The target was a YbaB/EbfC family DNA-binding protein from Nocardioides.

Target sequence: MDIESITRDAEARLEAVAAMQSELQELRGRAQNRSGNVRVEVNPAGALLDLHLSESARDLAADQLAVEILRTVREAQVSVAADMRRIVGGLVPEERLAALSEGRIPDSTMRSVDEELANLRALRGQGR

Starting binder sequence: SRIDRLKERADELLDQLENKLEEFEEFQAKSGSDDDDDDSDDDDDDDVVVIMRRAKQQEMLLKILINLIRLIIIADVLEKIEEIEQ

The two are predicted to dock like this:
């Protein structure tokens, strides 16, 4: 494989990452409670984008309605997180996805990146 | 050349990664001091703070992951080019 083919393949892979990033940004998490009188939509960061309360939601006491809204928001956030994991899982090994779900950066990813970046820095030092 | 542009891109991504990791560590340090009571899974009122913290954490980690994926792709390409030029 020649250098032109390798760089073209890399550009295609980077474009696939850009497409994935766009898909992730367009994701929405949606949920409703059992009665369907509370419906929500969140973005990938988990921020509330839309809240719909039907007329039957007014039959709930205010504190019960607040509980239903918060529970439904949590369900929507779980939904969008699952969709994000599915989309990223096509490009990232499962052990890296598990670490991210736990709120940490995978050790194997950092070791691999550190090794490659040390090589890149050595090459750049020679070019500079 | 394309190779020089890839090396410059990798250097930019390294700087961005270091900045994002520092921001993440600062976020974790602030949230950790406020987050001692998170083992109460049955309390819905505590979920508001947990939900907002988790969403911000996931946003920050997603940005880091995307940066890392791009770095891995560029590093792999440059390694392959080095093998050919040997």
């Amino acid at each position: 494989m020649d250098i032109e083919s390798i760089t073209r393949d890399a550009e295609a892979r980077l474009e696939a990452v850009a497409a994935m990033q766009s898909e992730l940004q367009e994701l929405r998490g949606r949920a409703q409670n059992r009665s369907g009188n509370v419906r929500v939509e969140v973005n990938p960061a988990g921020a509330l984008l839309d809240l719909h309360l039907s007329e039957s939601a007014r039959d709930l006491a205010a504190d019960q309605l607040a509980v239903e809204i918060l529970r439904t928001v949590r369900e929507a956030q779980v939904s969008v997180a699952a969709d994000m994991r599915r989309i990223v899982g096509g490009l990232v090994p499962e052990e890296r996805l598990a670490a991210l779900s736990e709120g940490r950066i995978p050790d194997s990813t950092m070791r691999s990146v550190d090794e490659e970046l040390a090589n890149l820095r050595a090459l750049r030092g020679q070019g500079r | 050349s394309r190779i020089d542009r890839l090396k410059e891109r990798a250097d930019e991504l390294l700087d961005q990664l270091e900045n994002k990791l520092e921001e993440f560590e600062e976020f974790q340090a602030k949230s950790g001091s406020d987050d001692d009571d998170d083992d109460s899974d049955d309390d819905d009122d505590d979920d508001v703070v947990v939900i907002m913290r988790r969403a911000k954490q996931q946003e920050m980690l997603l940005k880091i992951l995307i940066n890392l994926i791009r770095l891995i792709i560029i590093a792999d390409v440059l390694e392959k080019i080095e093998e050919i030029e040997q």

All structures and effects on binding described here were predicted computationally, and none was measured.

## Candidate 1: R70Q and I81L

Two edits in the binder's second helix, R70Q and I81L, left predicted affinity about the same. Q70 kept the arginine's packing against target L14 and V17 but lost its hydrogen bond to target Q21. L81 still met target I3 and also reached I6. The hydrogen bond may have been dispensable, or its loss offset by new contacts. Neither edit was kept.

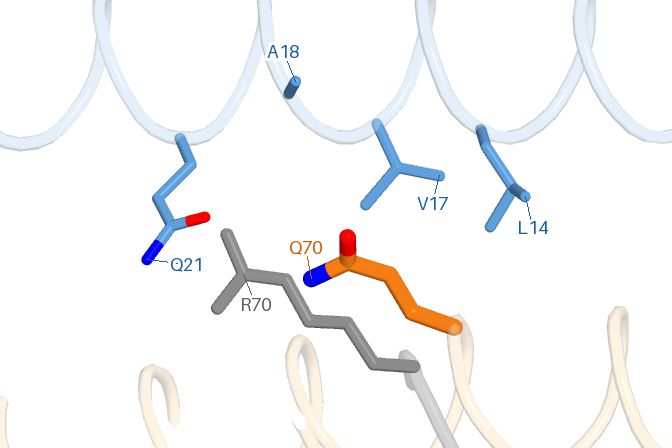
Binder edit R70Q beside target L14, V17, A18 and Q21, with the old side chain in gray, the new one in orange and target residues in blue. Throughout, dashed lines are the polar contacts of just the one model drawn; the text follows the consensus of the predictions, so the two can differ.

## Candidate 2: I66N and K80F

Predicted affinity was far lower with I66N and K80F, and the starting design was retained. Binder I66 had packed against target Q21, while K80 had lain against target I6, near the like-charged R13. The edited binder could not be placed reliably. A polar asparagine may have suited the packing site poorly, but the phenylalanine could also have been responsible.

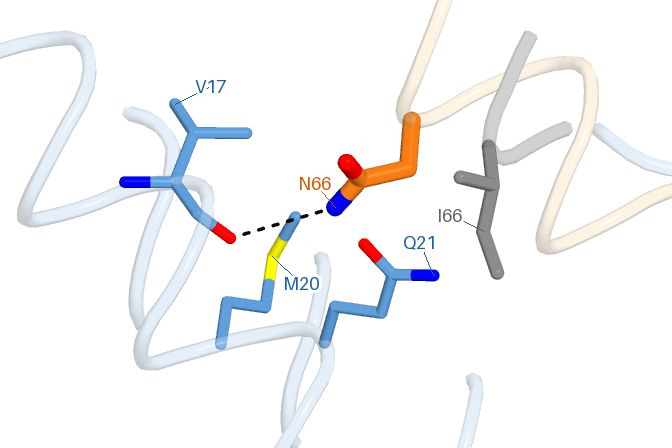
Binder edit I66N with target V17, M20 and Q21.

## Candidate 3: Q57V and L61K

Together, Q57V and L61K made no appreciable computed difference and were set aside. Binder Q57 had only grazed target G103, and valine made no lasting contact. L61 had packed against target L100, G103 and I105. Lysine instead lay along G103 and R104 of the target loop and hydrogen-bonded to the G103 backbone, apparently an even trade of nonpolar for polar contact.

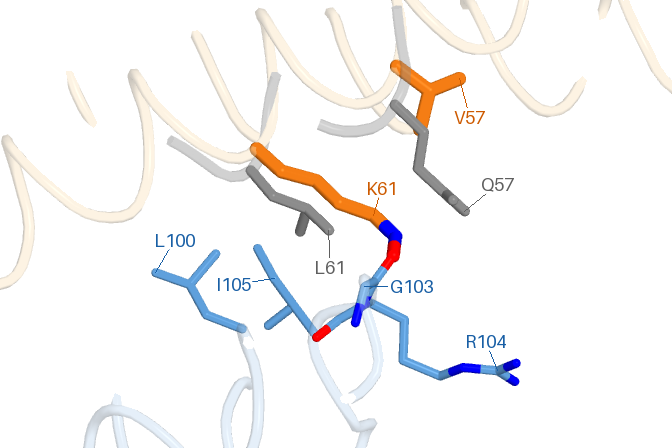
Binder edits L61K and Q57V with target L100, G103, R104 and I105.

## Candidate 4: A55D

The single edit A55D, in the second helix, was expected to hurt binding and was rejected. The alanine had lightly touched the target loop at A45 and G46, whereas aspartate formed a hydrogen bond to target N43. That bond probably did not repay the cost of stripping water from a carboxylate beside small, uncharged residues.

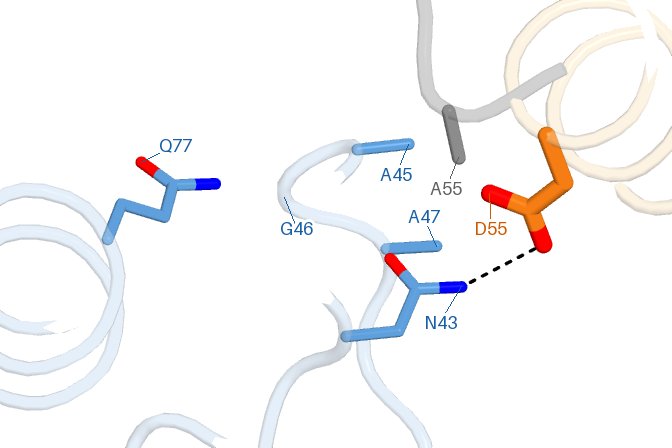
Binder edit A55D with target N43, A45, G46, A47 and Q77.

## Candidate 5: R2A and L21E

In the first helix, R2A with L21E was computed to be unfavorable, and the pair was discarded. Binder R2 had formed a salt bridge with target E11, but alanine merely brushed target T7. L21 had packed against target I105, and glutamate found no stable partner. Either the lost ion pair or the lost hydrophobic contact could account for the decline.

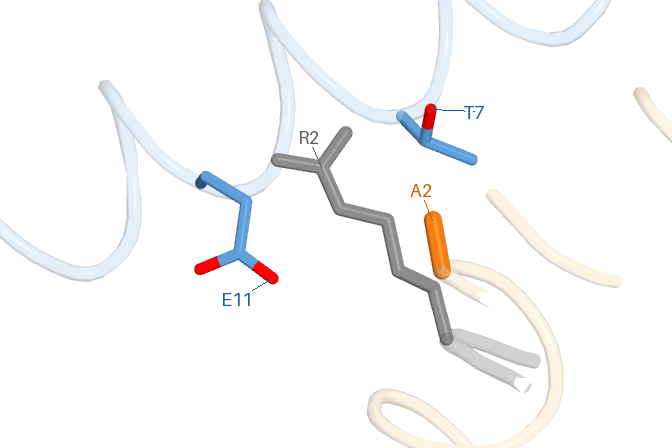
Binder edit R2A with target T7 and E11.

## Candidate 6: A10P and D76Y

A10P and D76Y gave a lower predicted affinity and were not adopted. Binder A10 and D76 had made only marginal contact with target L120 and R13, respectively, yet no reliable binding arrangement emerged after the edits. Proline lacks the amide hydrogen needed for helical hydrogen bonding and may have distorted the first helix, although tyrosine also removed a negative charge near target R13.

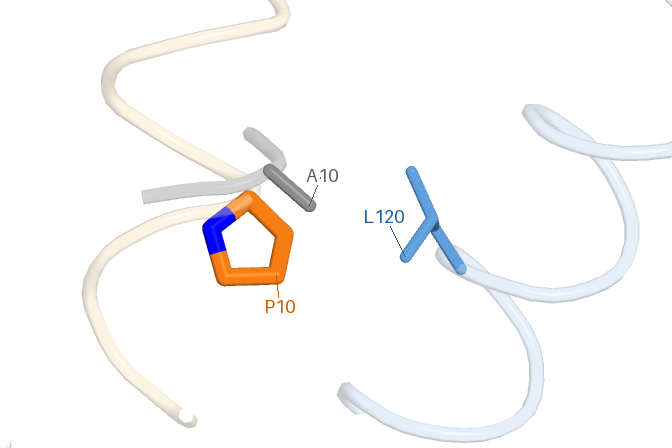
Binder edit A10P with target L120.

## Candidate 7: Q28H and I64Y

The combination of Q28H and I64Y was expected to hurt, so the best design so far stood. Histidine lost the faint contact of binder Q28 with target G103. Binder I64 had packed against target I105, but tyrosine met V113 instead. The binder shifted, losing contacts with target G103, I3 and I6 while gaining one with T7. The aromatic ring may have been too bulky for the original arrangement.

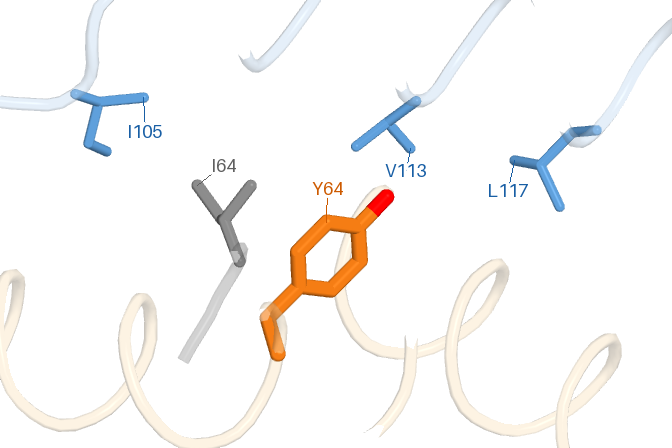
Binder edit I64Y with target I105, V113 and L117.

## Candidate 8: D47Y and I81N

D47Y and I81N were computed to be roughly neutral and were not carried forward. In the binder's loop, residue 47 exchanged a glancing contact with target R74 for one with L70. N81 packed against target I3, as isoleucine had. With leucine also tolerated earlier, binder position 81 appeared undemanding.

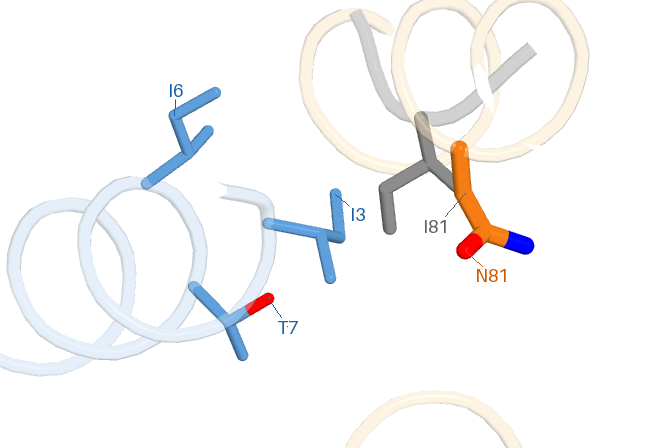
Binder edit I81N with target I3, I6 and T7.

## Candidate 9: E8F and E79Y

Predicted affinity hardly moved with E8F and E79Y, which were dropped. Neither binder glutamate had engaged the target consistently. F8 did not either, and Y79 only skimmed target L123, against which binder E82 now packed. The aromatic rings probably found too little surface to bury.

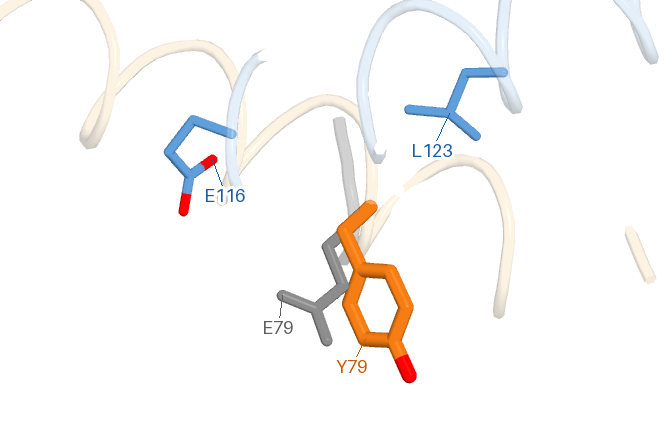
Binder edit E79Y with target E116 and L123.

## Candidate 10: I72A

I72A, in the second helix, raised predicted affinity and produced a new best design so far. The isoleucine had been in slight contact with target R96, and alanine was in equally slight contact with target E116. Elsewhere, binder A55 settled against target A45. These contacts did not clearly explain the gain, though removing a branched side chain may have let the helix sit more comfortably.

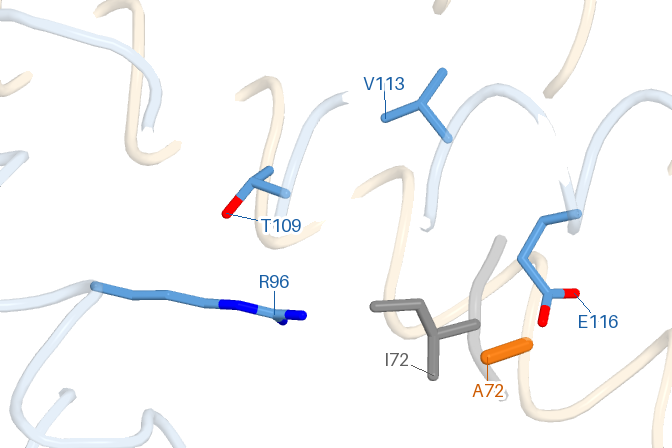
Binder edit I72A with target R96, T109, V113 and E116.

## Candidate 11: I73V and V77W

No clear change in binding was predicted for I73V with V77W, and neither was retained. Binder V73 preserved the isoleucine's contacts with target A10, R13 and L14. W77 kept the valine's packing against target I6 and A10, adding packing and a hydrogen bond to T7. This face of the target helix seemed to accept hydrophobic side chains of differing size.

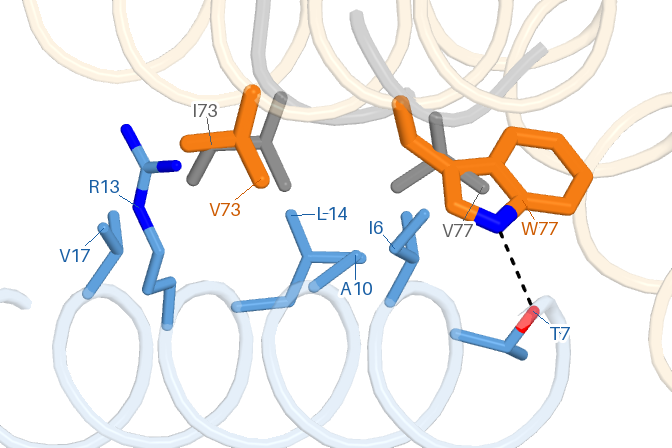
Binder edits I73V and V77W with target I6, T7, A10, R13, L14 and V17.

## Candidate 12: A55D and E85D

A55D, now paired with E85D, was computed to be strongly unfavorable and was again rejected. Binder A55 had packed against target A45, whereas aspartate only grazed A45 and A47. At the binder's C-terminal end, the shorter D85 retained little of the glutamate's contact with target I3. The earlier result for A55D alone suggested that it contributed, although E85D may have deepened the loss.

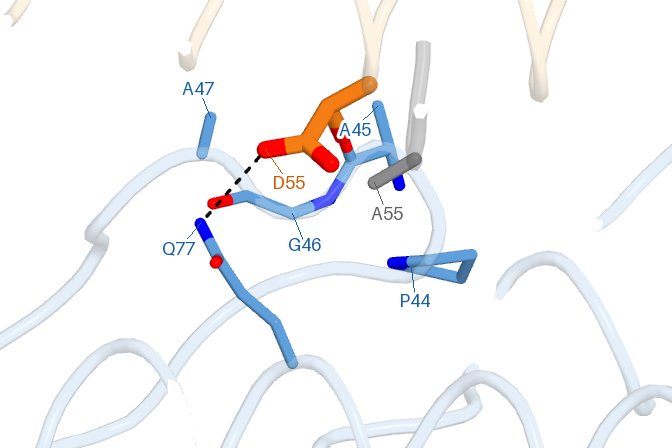
Binder edit A55D with target P44, A45, G46, A47 and Q77.

## Candidate 13: D46Q and I69M

With D46Q and I69M, predicted affinity was essentially level, and the best design so far was unchanged. Glutamine gave up the tenuous contact of binder loop residue D46 with target R74. Binder I69 had scarcely reached target V17, while the flexible methionine packed against V17, M20 and L91. It appeared to fit this hydrophobic patch, but the added contacts brought the pair no net benefit.

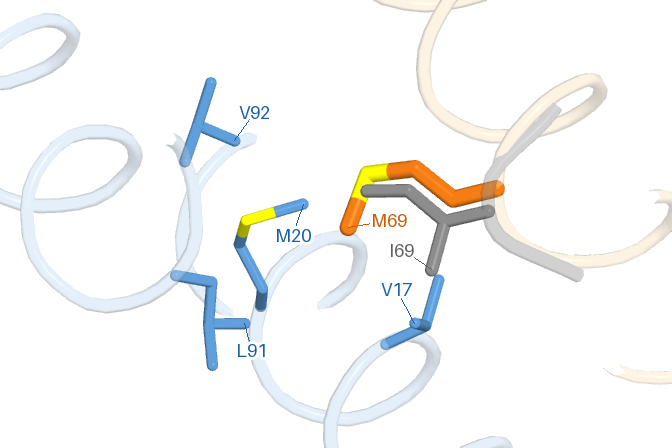
Binder edit I69M with target V17, M20, L91 and V92.

## Candidate 14: L65R and I66A

L65R and I66A were expected to hurt binding severely and were discarded. Binder L65 and I66 had packed against target V92 and Q21, respectively, and without them the complex could not be modelled with confidence. Arginine may have been repelled by nearby target R96. This was also the second large loss involving I66, suggesting that its hydrophobic bulk mattered, though it was never edited alone.

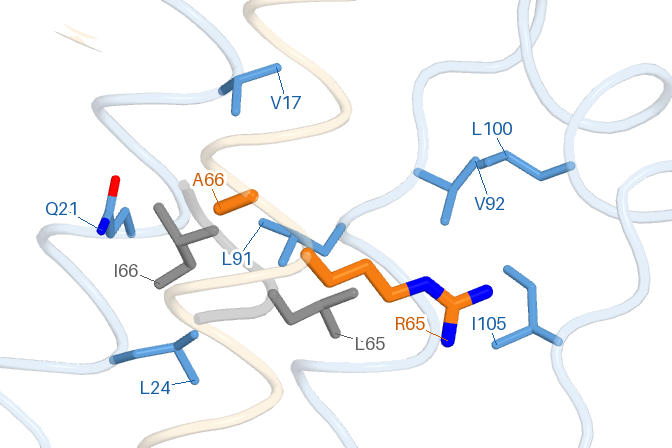
Binder edits L65R and I66A with target V17, Q21, L24, L91, V92, L100 and I105.

## Candidate 15: L21I and L65E

Predicted affinity was higher with L21I and L65E, and both entered the best design so far. Binder L21 had by then only brushed target I105 and V113, whereas isoleucine packed against I105 and M110. E65 kept the leucine's contact with target V92, added packing against L100 and T109, and formed a salt bridge with R96 and a hydrogen bond to T109. Glutamate plausibly suited this mixed site because its methylenes covered nonpolar surface while its carboxylate found polar partners. The contributions of the two edits could not be separated.

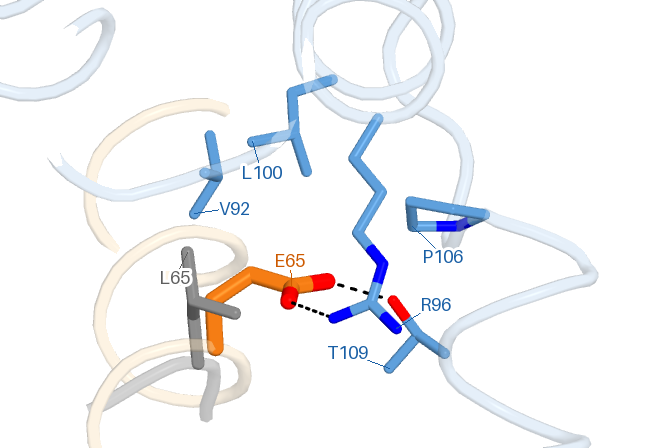
Binder edit L65E with target V92, R96, L100, P106 and T109.

## Candidate 16: E65Q and A72I

Introducing E65Q and A72I lowered predicted affinity sharply, so E65 and A72 stayed. Binder Q65 packed only against target L100, having lost the R96 salt bridge and the T109 hydrogen bond. Residue 72 went from grazing target E116 to grazing R96. The loss was consistent with a role for the negative charge, but the candidate also reversed the favorable I72A edit.

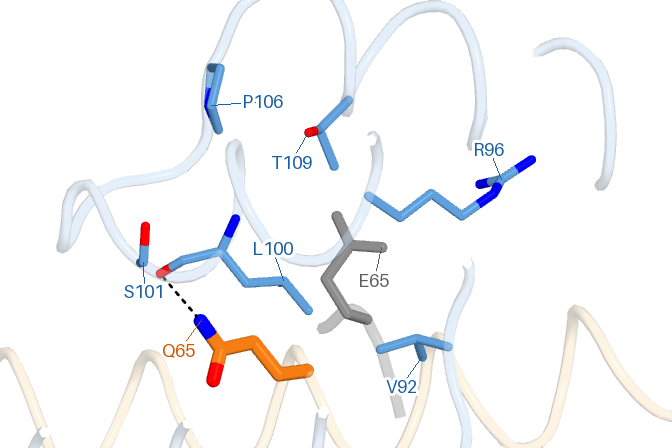
Binder edit E65Q with target V92, R96, L100, S101, P106 and T109.

## Candidate 17: L14G and L61A

The truncations L14G and L61A were expected to help and were carried forward. Binder L14 had packed against target L117, and L61 against target L100 and loop residues G103 to I105. Their replacements made only light contacts, while binder L68 and L71 gained packing against target E116 and L120, respectively. Less bulk may have let the second helix settle against the target, an indirect effect that could not be assigned to either edit.

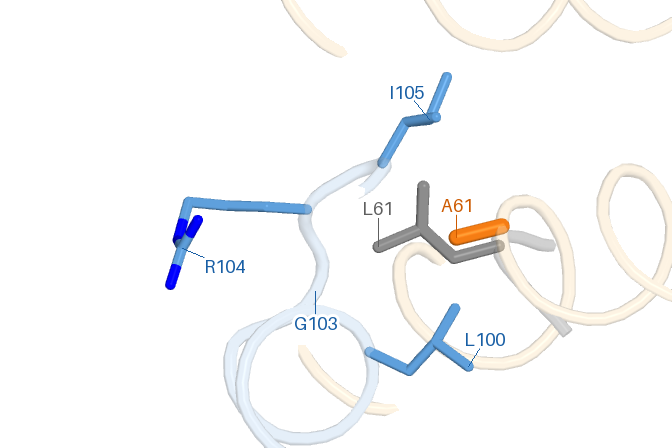
Binder edit L61A with target L100, G103, R104 and I105.

## Candidate 18: Q58R and A75V

Q58R with A75V was computed to be favorable, giving a new best design so far. Binder Q58 had packed against target S101 alone. Arginine packed against both A45 and S101 and hydrogen-bonded to their backbones, as suits a long side chain with several donors. V75 extended the alanine's faint contact with target E116 to N119, L120 and L123. The arginine bridge offered the more evident explanation, though it was not tested separately.

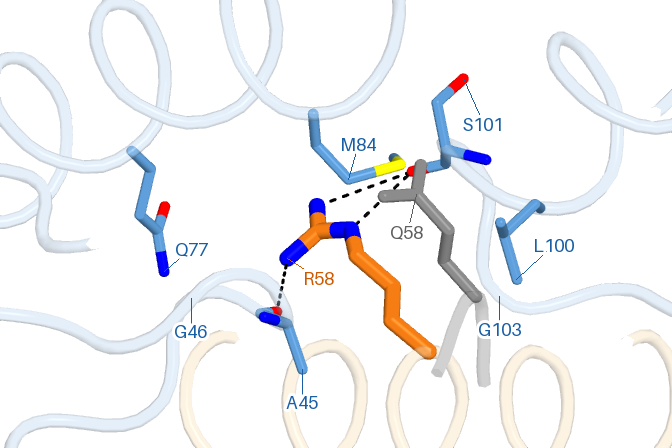
Binder edit Q58R with target A45, G46, Q77, M84, L100, S101 and G103.

## Candidate 19: E79Q

On its own, E79Q left predicted affinity much as it was and was not kept. Binder E79 had hydrogen-bonded to target N119 and packed against N119 and L123. Glutamine retained only the L123 contact, while binder V75 moved against N119. Neither the charge nor the hydrogen bond appeared essential.

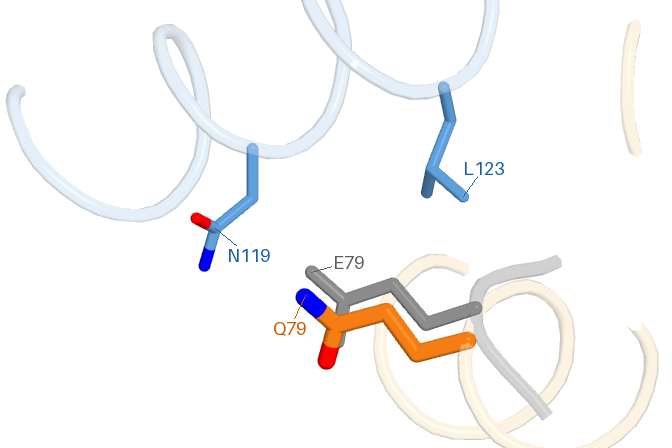
Binder edit E79Q with target N119 and L123.

## What the predictions favored

The best design overall was candidate 18, carrying L14G, L21I, Q58R, L61A, L65E, I72A and A75V. Its interface was modelled with confidence, and its predicted affinity was far higher than that of the starting design.

Final binder sequence: SRIDRLKERADELGDQLENKIEEFEEFQAKSGSDDDDDDSDDDDDDDVVVIMRRAKQREMALKIEINLIRLAIIVDVLEKIEEIEQ

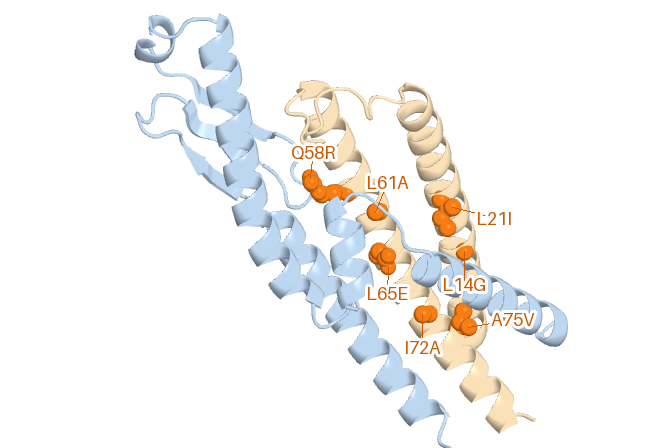
The final complex, with the target in pale blue, the binder in pale orange and side chains that differ from the start as orange spheres.

The predictions favored a largely hydrophobic second helix. Binder I66 and I69 met target M20 and L91, I64 and L68 met target I105 and V113, and I73, V77, I81 and I84 followed the target's N-terminal helix. From the first helix, hydrophobic I21 covered target M110 and V113. The favored polar residues had specific partners: glutamate at binder position 65 for target R96 and T109, and arginine at 58 for the backbones of target A45 and S101. Salt bridges from binder R2, D11 and E18 to target E11, R124 and R121 lay alongside.

Small side chains were favored at binder position 72 and, as a pair, at 14 and 61, while positions 79 and 81 tolerated variety. The clearest thing to avoid was aspartate at 55. On the evidence of paired edits only, the predictions also disfavored a small or polar residue at 66, arginine or glutamine at 65, tyrosine at 64, proline at 10, and loss of R2 together with glutamate at 21.